# Mutating an antibody Fv against UPF0235 protein ENJ11_10600

The target is UPF0235 protein ENJ11_10600 from Pseudomonadota, or possibly one domain of it: MKLQIKVIPSSSRDAFAGWLGETLKIKVKAPPEKGRANKAVIKFLEKALQLPKGSISIASGLTASRKTLEIDTHNSVELNEKLRDLTAEG

The starting Fv, numbered sequentially along each chain (H: marks heavy, L: light, and target residues have no prefix): VH: QVQLQQPGAELVKPGTSMKLSCKASGYTFIIHAMHWVKQRPGQGLEWIGMIRPIDLVTKYNENFKSKATLTVDKSSSTAYMQFSSLTSEDSAVYYCVRFLNRYRYGIRVAAYWGQGTTLTVSS VL: DIVLTQSPASLAVSLGQRATISCRASESLLSKGFNYLHWYQQKPGQPPKLLIFRASSLASGIPVRFSGSGSRTDFTLTINPVEADDVATYYCHQSLRLPFTFGSGTKLEIK

The predicted pose of the binder on its target:
């Protein structure tokens, strides 16, 4: 499963910050330097989606704020539903 | 089966703080928002706000923003609503509510309700 | 805020007859092909119980004598035939936009 994200580093907490079209905004406390924000985003998403460590990698945008993630899953449709539920206001 | 367990009644004095609890079971607590609803006789149902346990993001009805604070304890799967300073206007039944969501099917509905806590604020 | 106006505030209906309850929204509740308007039944001492969601979809375990219709701003709950167990207060509720809001309720009684 591919997921487009925008990372907002150096925030007060790790949190979902809503959708901009098909791009999910994610706040992380970690700074952007030395891949620390990337690591924090992956860890946050693995915890939130209840995925094994190593399930998520960066497919593109390694050094950019906008990234495409690759998520290893047996059911992309179910995982997307779970993600939309996690980020919903209800 | 989704269950939301609330104390049946609380009696408190004006000017005190109070923390109402909602113990959740039968689902994965951290992946669903918890909502709170107030019901006064003759004033119908009012949505207070919601909290997401995964990231602690809250949204409040503006009318309750200075009155209520929503928190969770993830380890006990319990949501809390705390009042800042109680008045007789706060006497009501308070429900915790979990929504049923199915994004693909346009489902966003208050499907699972606690039994409610009757709060009486009496001098 | 989206205001939901219910009518009537109360009604009395004979057993076996039809009851009709109206809910009007101050804004369209239609988004991406779905109406975010729901109907609830509440009996004294109980929480609200979901009857109808997305304007016209019957909730699990609810008798087919309950039905919903309408779109955008004008919605109707119909109970046909009315039975003694239907004595309750009925609310419409919108989940399109925060803050979520409720109608003021309609109290159904048997003549």
């Amino acid at each position: 499963m591919k997921l487009q994200i925008k990372v907002i580093p150096s925030s007060s907490r790790d949190a979902f910050a809503g959708w901009l079209g098909e791009t999910l905004k994610i706040k992380v406390k970690a700074p952007p330097e030395k891949g620390r924000a990337n690591k924090a985003v992956i860890k946050f998403l693995e915890k939130a989606l209840q995925l094994p460590k190593g399930s998520i990698s960066i497919a593109s945008g390694l050094t950019a704020s906008r990234k495409t993630l690759e998520i290893d899953t047996h059911n992309s449709v179910e995982l997307n539903e779970k993600l939309r539920d996690l980020t919903a206001e209800g | 089966q989704v269950q939301l367990q609330q104390p049946g009644a609380e009696l408190v004095k004006p000017g005190t703080s109070m923390k109402l609890s909602c113990k959740a079971s039968g689902y994965t607590f951290i992946i669903h928002a918890m909502h709170w609803v107030k019901q006064r006789p003759g004033q119908g149902l009012e949505w207070i706000g919601m909290i997401r346990p995964i990231d602690l993001v809250t949204k409040y009805n503006e009318n309750f923003k200075s009155k209520a604070t929503l928190t969770v304890d993830k380890s006990s799967s319990t949501a809390y609503m705390q009042f800042s300073s109680l008045t007789s206007e706060d006497s009501a039944v308070y429900y915790c509510v979990r929504f049923l969501n199915r994004y693909r099917y346009g489902i966003r509905v208050a499907a699972y309700w606690g039994q409610g806590t009757t709060l009486t604020v009496s001098s | 805020d989206i205001v939901l106006t219910q009518s009537p505030a109360s009604l009395a209906v004979s057993l076996g007859q039809r009851a009709t309850i109206s809910c009007r929204a101050s804004e369209s509740l239609l988004s991406k092909g779905f109406n975010y308007l729901h109907w609830y039944q509440q009996k004294p001492g109980q929480p609200p119980k979901l009857l109808i969601f997305r304007a016209s979809s019957l909730a699990s375990g609810i008798p087919v004598r309950f039905s919903g219709s309408g779109s955008r701003t004008d919605f109707t709950l119909t109970i046909n035939p009315v039975e003694a167990d239907d004595v309750a207060t009925y609310y419409c509720h919108q989940s399109l936009r925060l803050p979520f809001t409720f109608g003021s309720g309609t109290k159904l009684e048997i003549k």

Every structure and binding effect described here is computed, and none is measured.

## 1. H:D55G and L:L98V

Is the predicted effect of H:D55G with L:L98V on affinity positive, negative or null? Strongly negative.

In the starting design, H:D55 in CDR-H2 rests against A15 and F44 and makes hydrogen bonds with R13 and the F16 backbone. L:L98 in CDR-L3 touches E89. The candidate has no reliable pose, so its contacts are unknown. Glycine may remove an anchor at the target's strand, but either mutation could contribute. The starting design remains the template, the best so far.

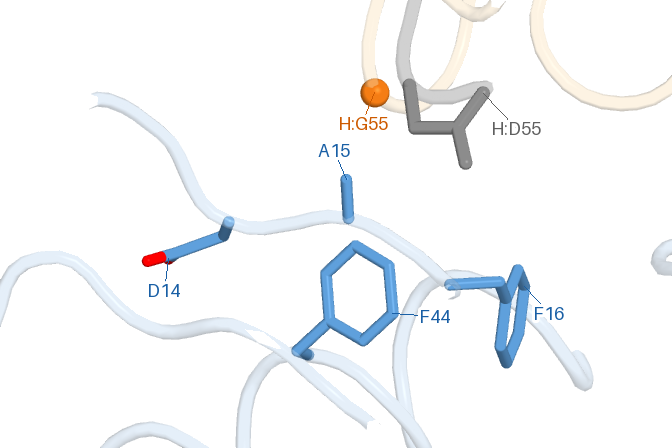
H:D55G beside A15, F16 and F44, with the old side chain gray, the new one orange and target residues blue. Here and below, any dashes link polar atoms that lie close in one sampled model; the discussion ignores those that don't recur across predictions.

## 2. H:T28D and L:L98G

Is H:T28D with L:L98G bad news for predicted binding? No, it is good news.

Position H:28 in CDR-H1 only grazes Q50, as either threonine or aspartate. L:G98 gives up the leucine's contact with E89 and makes no lasting replacement. These contacts do not explain the gain, though they suggest the leucine is dispensable. Both mutations enter the template.

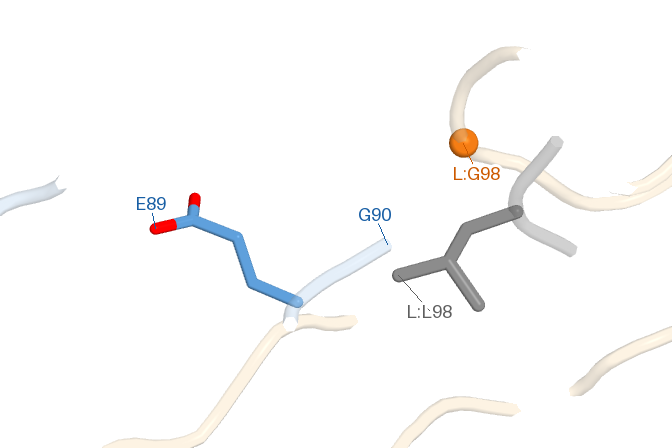
L:L98G near E89 and G90.

## 3. H:L56S and H:Y103D

Should H:L56S with H:Y103D count as a gain-of-binding candidate? No, it loses much of its predicted binding.

H:Y103 in CDR-H3 lies against R84 and hydrogen-bonds to it, while its backbone bonds to E81. Aspartate still touches R84 but loses both bonds, and neighboring H:R104 lets go of E81. In CDR-H2, H:S56 gains a backbone bond to R13, which leucine only brushes. A weaker hold on the E81–R84 helix is the likely cost, and the template stays.

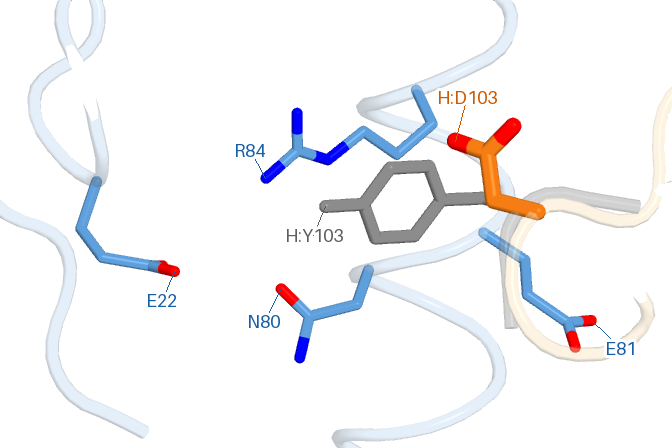
H:Y103D beside E81 and R84.

## 4. H:R52N and L:G98Q

Is H:R52N with L:G98Q predicted to be affinity-enhancing, affinity-reducing or neutral? Sharply affinity-reducing.

H:R52 in CDR-H2 hydrogen-bonds to the backbones of F16, L86 and A88, tying the target's strand to its C-terminal end. L:G98 has no stable contact. No dependable pose emerges for the candidate. Asparagine is probably too short to span the arginine's partners, although the glutamine may also matter. Neither is kept.

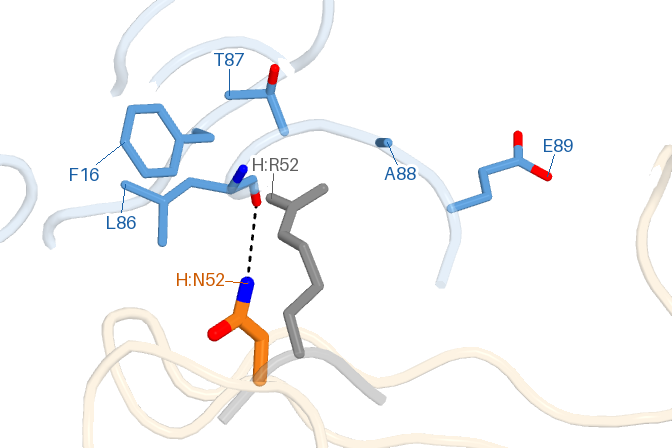
H:R52N among F16, L86 and A88.

## 5. H:D55E

Does H:D55E have a positive, negative or null effect on computed affinity? A large negative one.

Like aspartate, glutamate touches A15 and bonds to the F16 backbone, and it also reaches F44. Around it, however, H:R52 loses its own bond to F16, H:M50 leaves E89, and framework H:K74 comes close to the like-charged K47. Since the charge at H:55 is unchanged, one extra methylene seems enough to disturb the fit of CDR-H2. The template keeps aspartate.

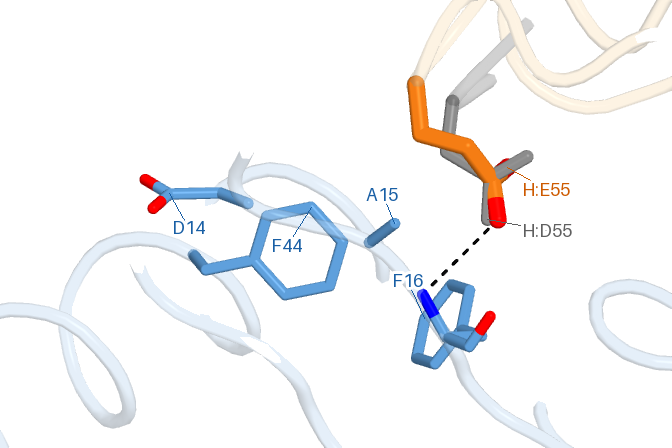
H:D55E beside A15, F16 and F44.

## 6. H:D55E and H:V57F

Does pairing H:D55E with H:V57F spell trouble for modelled binding? Yes, serious trouble.

H:E55 sits against A15 and F44, but now neither it nor H:R52 bonds to the F16 backbone. H:F57, also in CDR-H2, only skims the target, as valine does, and H:Y103 moves its backbone bond from E81 to D85. The added ring evidently fails to make up for the glutamate, so the candidate is dropped.

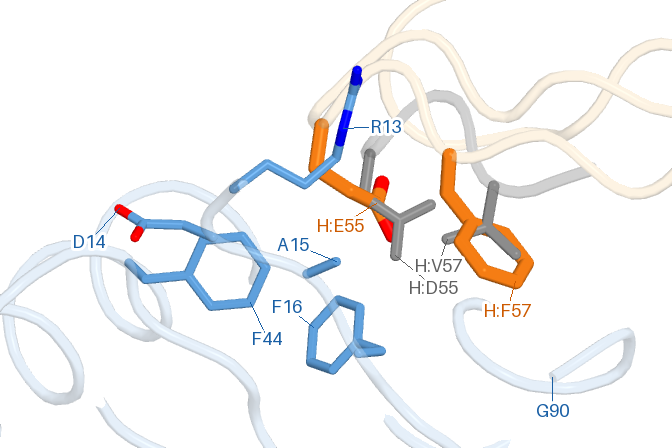
H:D55E and H:V57F near R13, A15, F16 and F44.

## 7. H:R52K and L:F100L

Is H:R52K with L:F100L expected to gain binding? No, it is expected to lose a great deal.

Lysine keeps the charge and the bond to the L86 backbone, but not those to F16 and A88. Its single amino group probably cannot replace the broad, forked guanidinium of arginine. In CDR-L3, L:L100 also loses the phenylalanine's contact with G90, so the two mutations may share the cost. The template is unchanged.

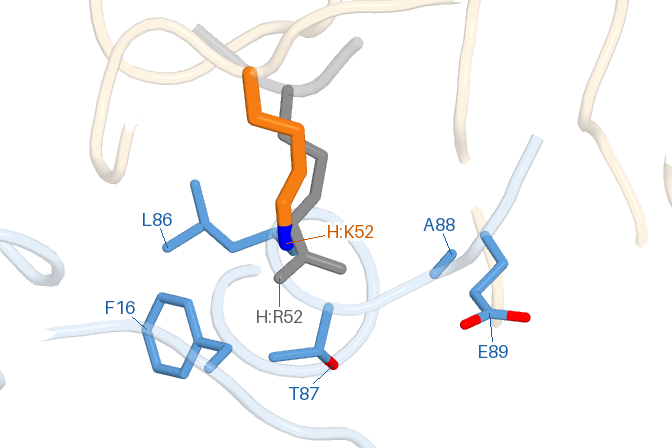
H:R52K among F16, L86 and A88.

## 8. H:D28M and H:M50D

Do the predictions class H:D28M with H:M50D as enhancing, reducing or neutral for affinity? Strongly reducing.

H:M28 settles against Q50, which aspartate hardly reaches. In CDR-H2, H:M50 rests on E89, whereas H:D50 has no persistent contact. Putting a carboxylate near this acidic residue plausibly adds repulsion while removing packing, though the pair does not isolate that effect. Both mutations are discarded.

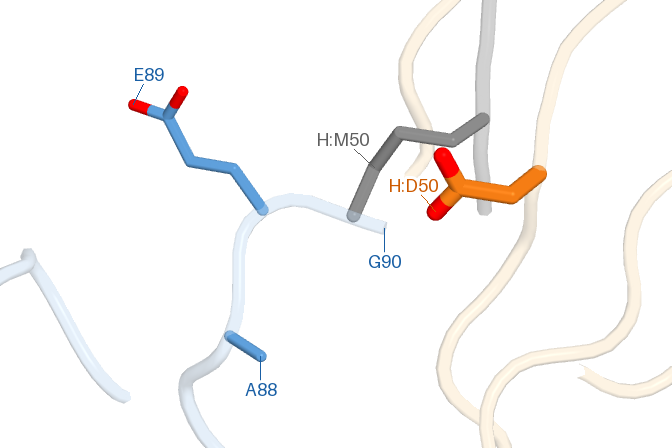
H:M50D near A88, E89 and G90.

## 9. L:K32G

Is the modelled effect of L:K32G on affinity positive, negative or null? Essentially null.

Neither lysine nor glycine at this CDR-L1 position holds a contact with the target, so the side chain appears to contribute little. The template retains lysine.

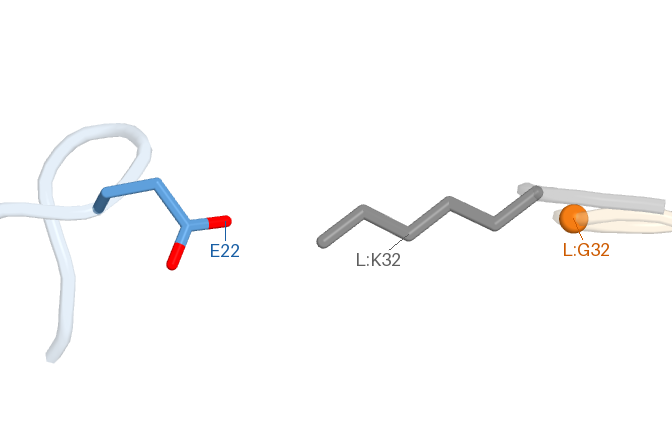
L:K32G shown with E22.

## 10. H:I54L and H:V57T

Is H:I54L with H:V57T bad news for computed binding? No, it is neither good nor bad.

H:I54 in CDR-H2 nestles against A48 and L86. Leucine keeps L86 and trades A48 for F16, so this greasy patch seems to accept either isomer. H:T57 stays at the fringe, like valine, and L:F100 takes over from H:M50 at E89. The template stands.

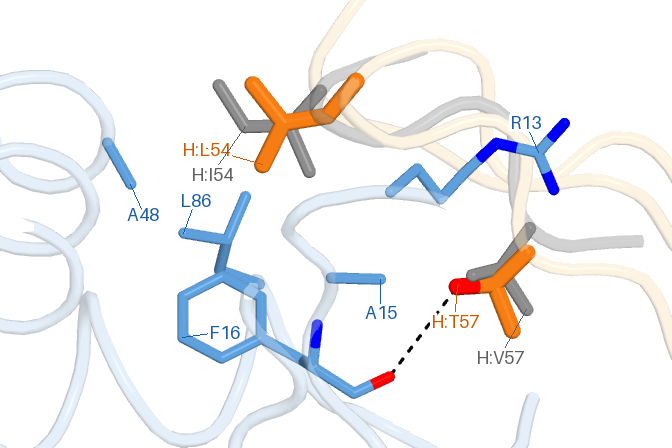
H:I54L and H:V57T near A15, F16, A48 and L86.

## 11. H:R52I and H:Y103N

Does H:R52I with H:Y103N qualify as a gain-of-binding candidate? No, predicted binding falls steeply.

The model finds no trustworthy pose. An isoleucine side chain cannot donate the bonds that H:R52 makes to F16, L86 and A88, and asparagine lacks the ring that H:Y103 lays against R84. Either loss could be responsible, and neither mutation goes forward.

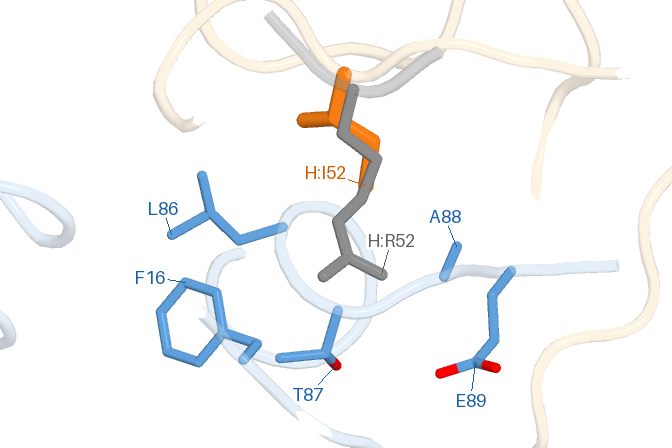
H:R52I, laid onto the template's pose, near F16, L86 and A88.

## 12. H:I31S and H:Y103R

Should H:I31S with H:Y103R be expected to enhance affinity, reduce it or leave it alone? To reduce it greatly.

In CDR-H1, serine gives up the isoleucine's packing on L86 for only glancing contacts. H:R103 keeps the backbone bond to E81 and gains a salt bridge with E22. It still lies against R84, but the hydrogen bond is gone and two positive charges now sit together. That repulsion may outweigh the new bridge, with serine possibly adding to the loss. The template stays.

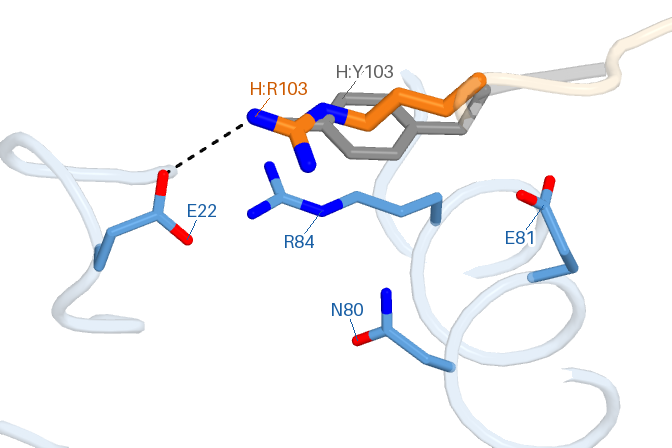
H:Y103R among E22, E81 and R84.

## 13. H:K59R and H:Y103W

Is the effect of H:K59R with H:Y103W predicted to be positive, negative or null? About null.

H:R59 in CDR-H2 preserves the lysine's salt bridge with E89, though not its packing. H:W103 loses the hydrogen bond to R84 but still lies against it and keeps the backbone bond to E81. Aromatic rings pair well with arginine, so the ring may matter more than the tyrosine hydroxyl. The template is not replaced.

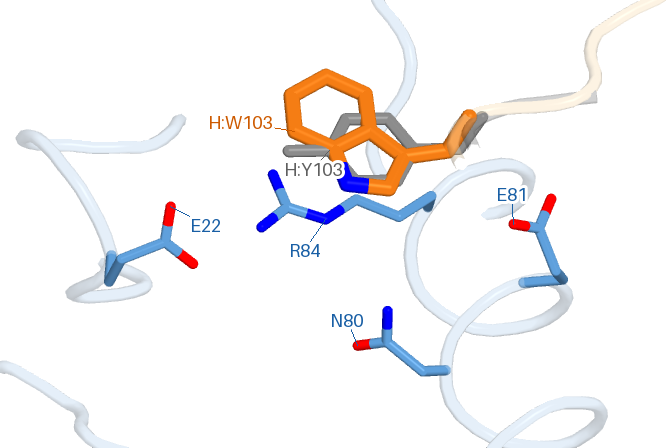
H:Y103W beside E81 and R84.

## 14. H:R104Y and H:I107T

Is H:R104Y with H:I107T unwelcome news for predicted binding? No, it is welcome news.

Both positions are in CDR-H3. H:R104 touches V77 and E81 and forms a salt bridge with E78. Tyrosine gives up V77 and E78, lies along N80 and E81, and keeps the backbone bond to E81. Elsewhere, H:H32 meets D85, H:R52 packs against A88 and framework H:W47 reaches G90.

Position H:107 makes no sustained contact before or after. A better fit of the ring on the helix is therefore plausible, but an indirect effect of threonine cannot be excluded. Both mutations join the template.

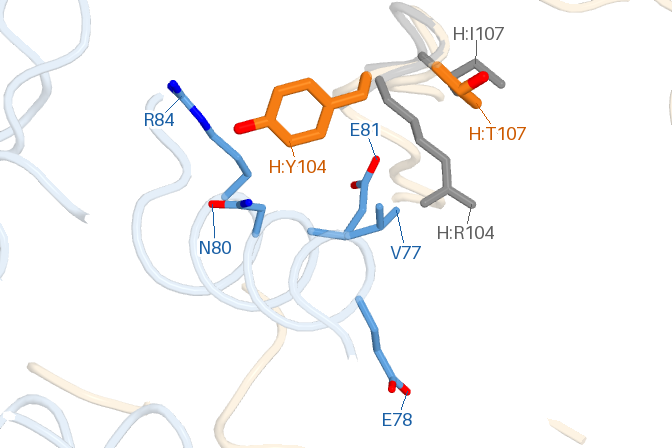
H:R104Y and H:I107T, with V77, E78, N80 and E81.

## 15. H:I31Q

Should H:I31Q be considered a gain-of-binding mutation? Yes, it gains predicted binding.

H:I31 leans on K82 and L86. Glutamine instead hydrogen-bonds to the A48 backbone and rests against Q50. Meanwhile, H:H32 turns its contact with D85 into a hydrogen bond, and H:N101 packs against D85. The long amide seems to reach a polar partner that isoleucine cannot use and that serine did not engage in candidate 12. This candidate becomes the template.

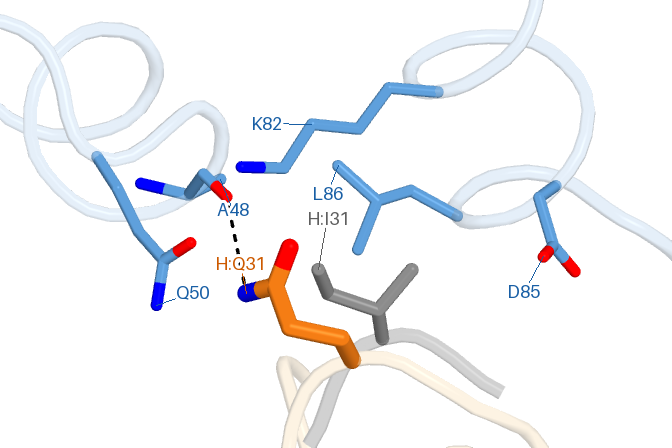
H:I31Q among A48, Q50, K82 and L86.

## 16. H:L56F and H:Y103K

In the model, is H:L56F with H:Y103K affinity-enhancing, affinity-reducing or neutral? Severely affinity-reducing.

H:F56 merely brushes R13, like leucine. H:K103 loses all the tyrosine's contacts with R84 and only grazes E81, while the bond from H:H32 to D85 also disappears. As in candidate 12, a cation in place of the ring seems ill suited to R84. Neither mutation is retained.

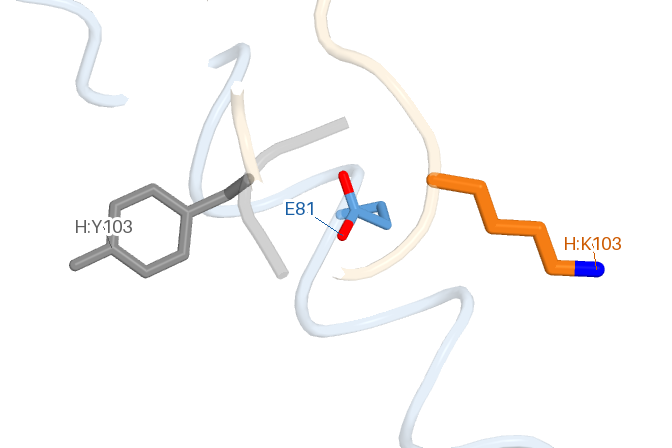
H:Y103K near E81, with the old binder laid onto the new pose.

## 17. H:D55V and H:K59H

Is the computed effect of H:D55V with H:K59H positive, negative or null? Heavily negative.

Valine touches A48 instead of A15 and F44, and its side chain cannot make the aspartate's bond to the F16 backbone. H:H59 meets G90 rather than E89. CDR-H1 also loses its bonds from H:D28 to Q50, H:Q31 to A48 and H:H32 to D85. Despite some new contacts, this suggests a shift of the whole interface, to which either mutation may contribute. The template holds.

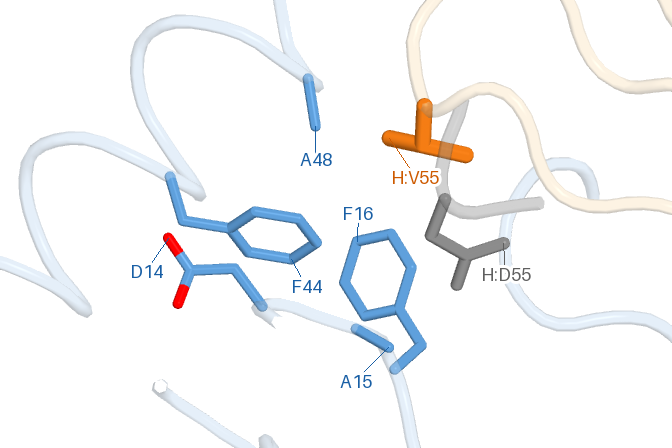
H:D55V near A15, F16, F44 and A48.

## 18. H:R52N and H:N101L

Is H:R52N with H:N101L bad news for expected binding? Yes, very bad news.

In this template, H:R52 bonds to the backbones of F16, T87 and A88, and H:N101 in CDR-H3 bonds to D85. The candidate yields no credible pose. Asparagine probably lacks the reach for the first set of bonds, and a leucine side chain cannot make the last. Both are set aside.

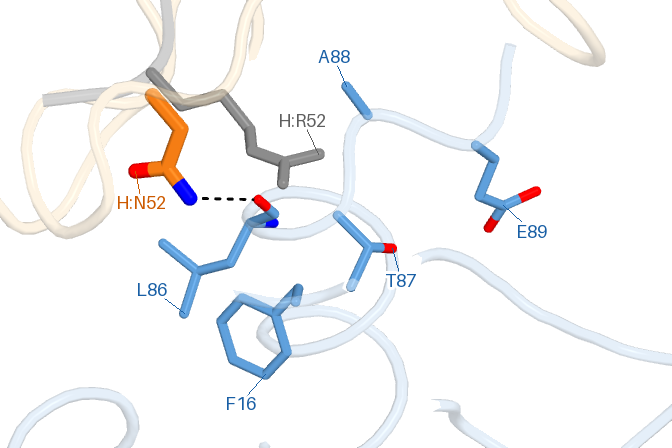
H:R52N among F16, T87 and A88.

## The best design and what the target favors

Candidate 15 is the best overall and is predicted to bind far better than the starting design, with a confidently modelled interface. It carries H:T28D, H:I31Q, H:R104Y, H:I107T and L:L98G.

Its sequence: VH: QVQLQQPGAELVKPGTSMKLSCKASGYDFIQHAMHWVKQRPGQGLEWIGMIRPIDLVTKYNENFKSKATLTVDKSSSTAYMQFSSLTSEDSAVYYCVRFLNRYYYGTRVAAYWGQGTTLTVSS VL: DIVLTQSPASLAVSLGQRATISCRASESLLSKGFNYLHWYQQKPGQPPKLLIFRASSLASGIPVRFSGSGSRTDFTLTINPVEADDVATYYCHQSLRGPFTFGSGTKLEIK

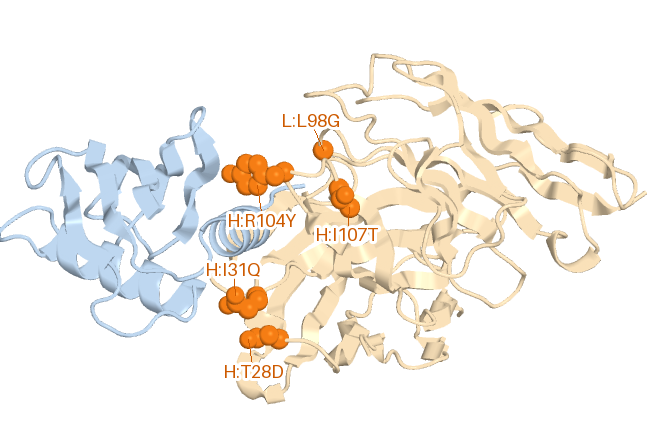
The final complex, with the target pale blue, the binder pale orange and side chains that differ from the start as orange spheres.

The predictions favor a binder led by its heavy chain. In CDR-H2, they favor arginine at H:52 to bridge the backbones of F16, T87 and A88, and aspartate at H:55 to fit against A15, F16 and F44. H:54 suits isoleucine or leucine beside L86. Near E89, they favor methionine at H:50 and lysine or arginine at H:59.

Along the helix from N80 to D85, they favor an aromatic ring at H:103 and tyrosine at H:104, with H:H32 and H:N101 bonding to D85. At A48 and Q50, they favor glutamine at H:31, accompanied by aspartate at H:28. The light chain adds little direct contact beyond L:F100 on G90.

The predictions argue against replacing H:R52, changing the length or polarity of H:D55, putting an acid at H:50, or exchanging the ring at H:103 for a charged or small polar side chain. Of these, only H:D55E is tested alone, so the other cautions are inferences from paired mutations.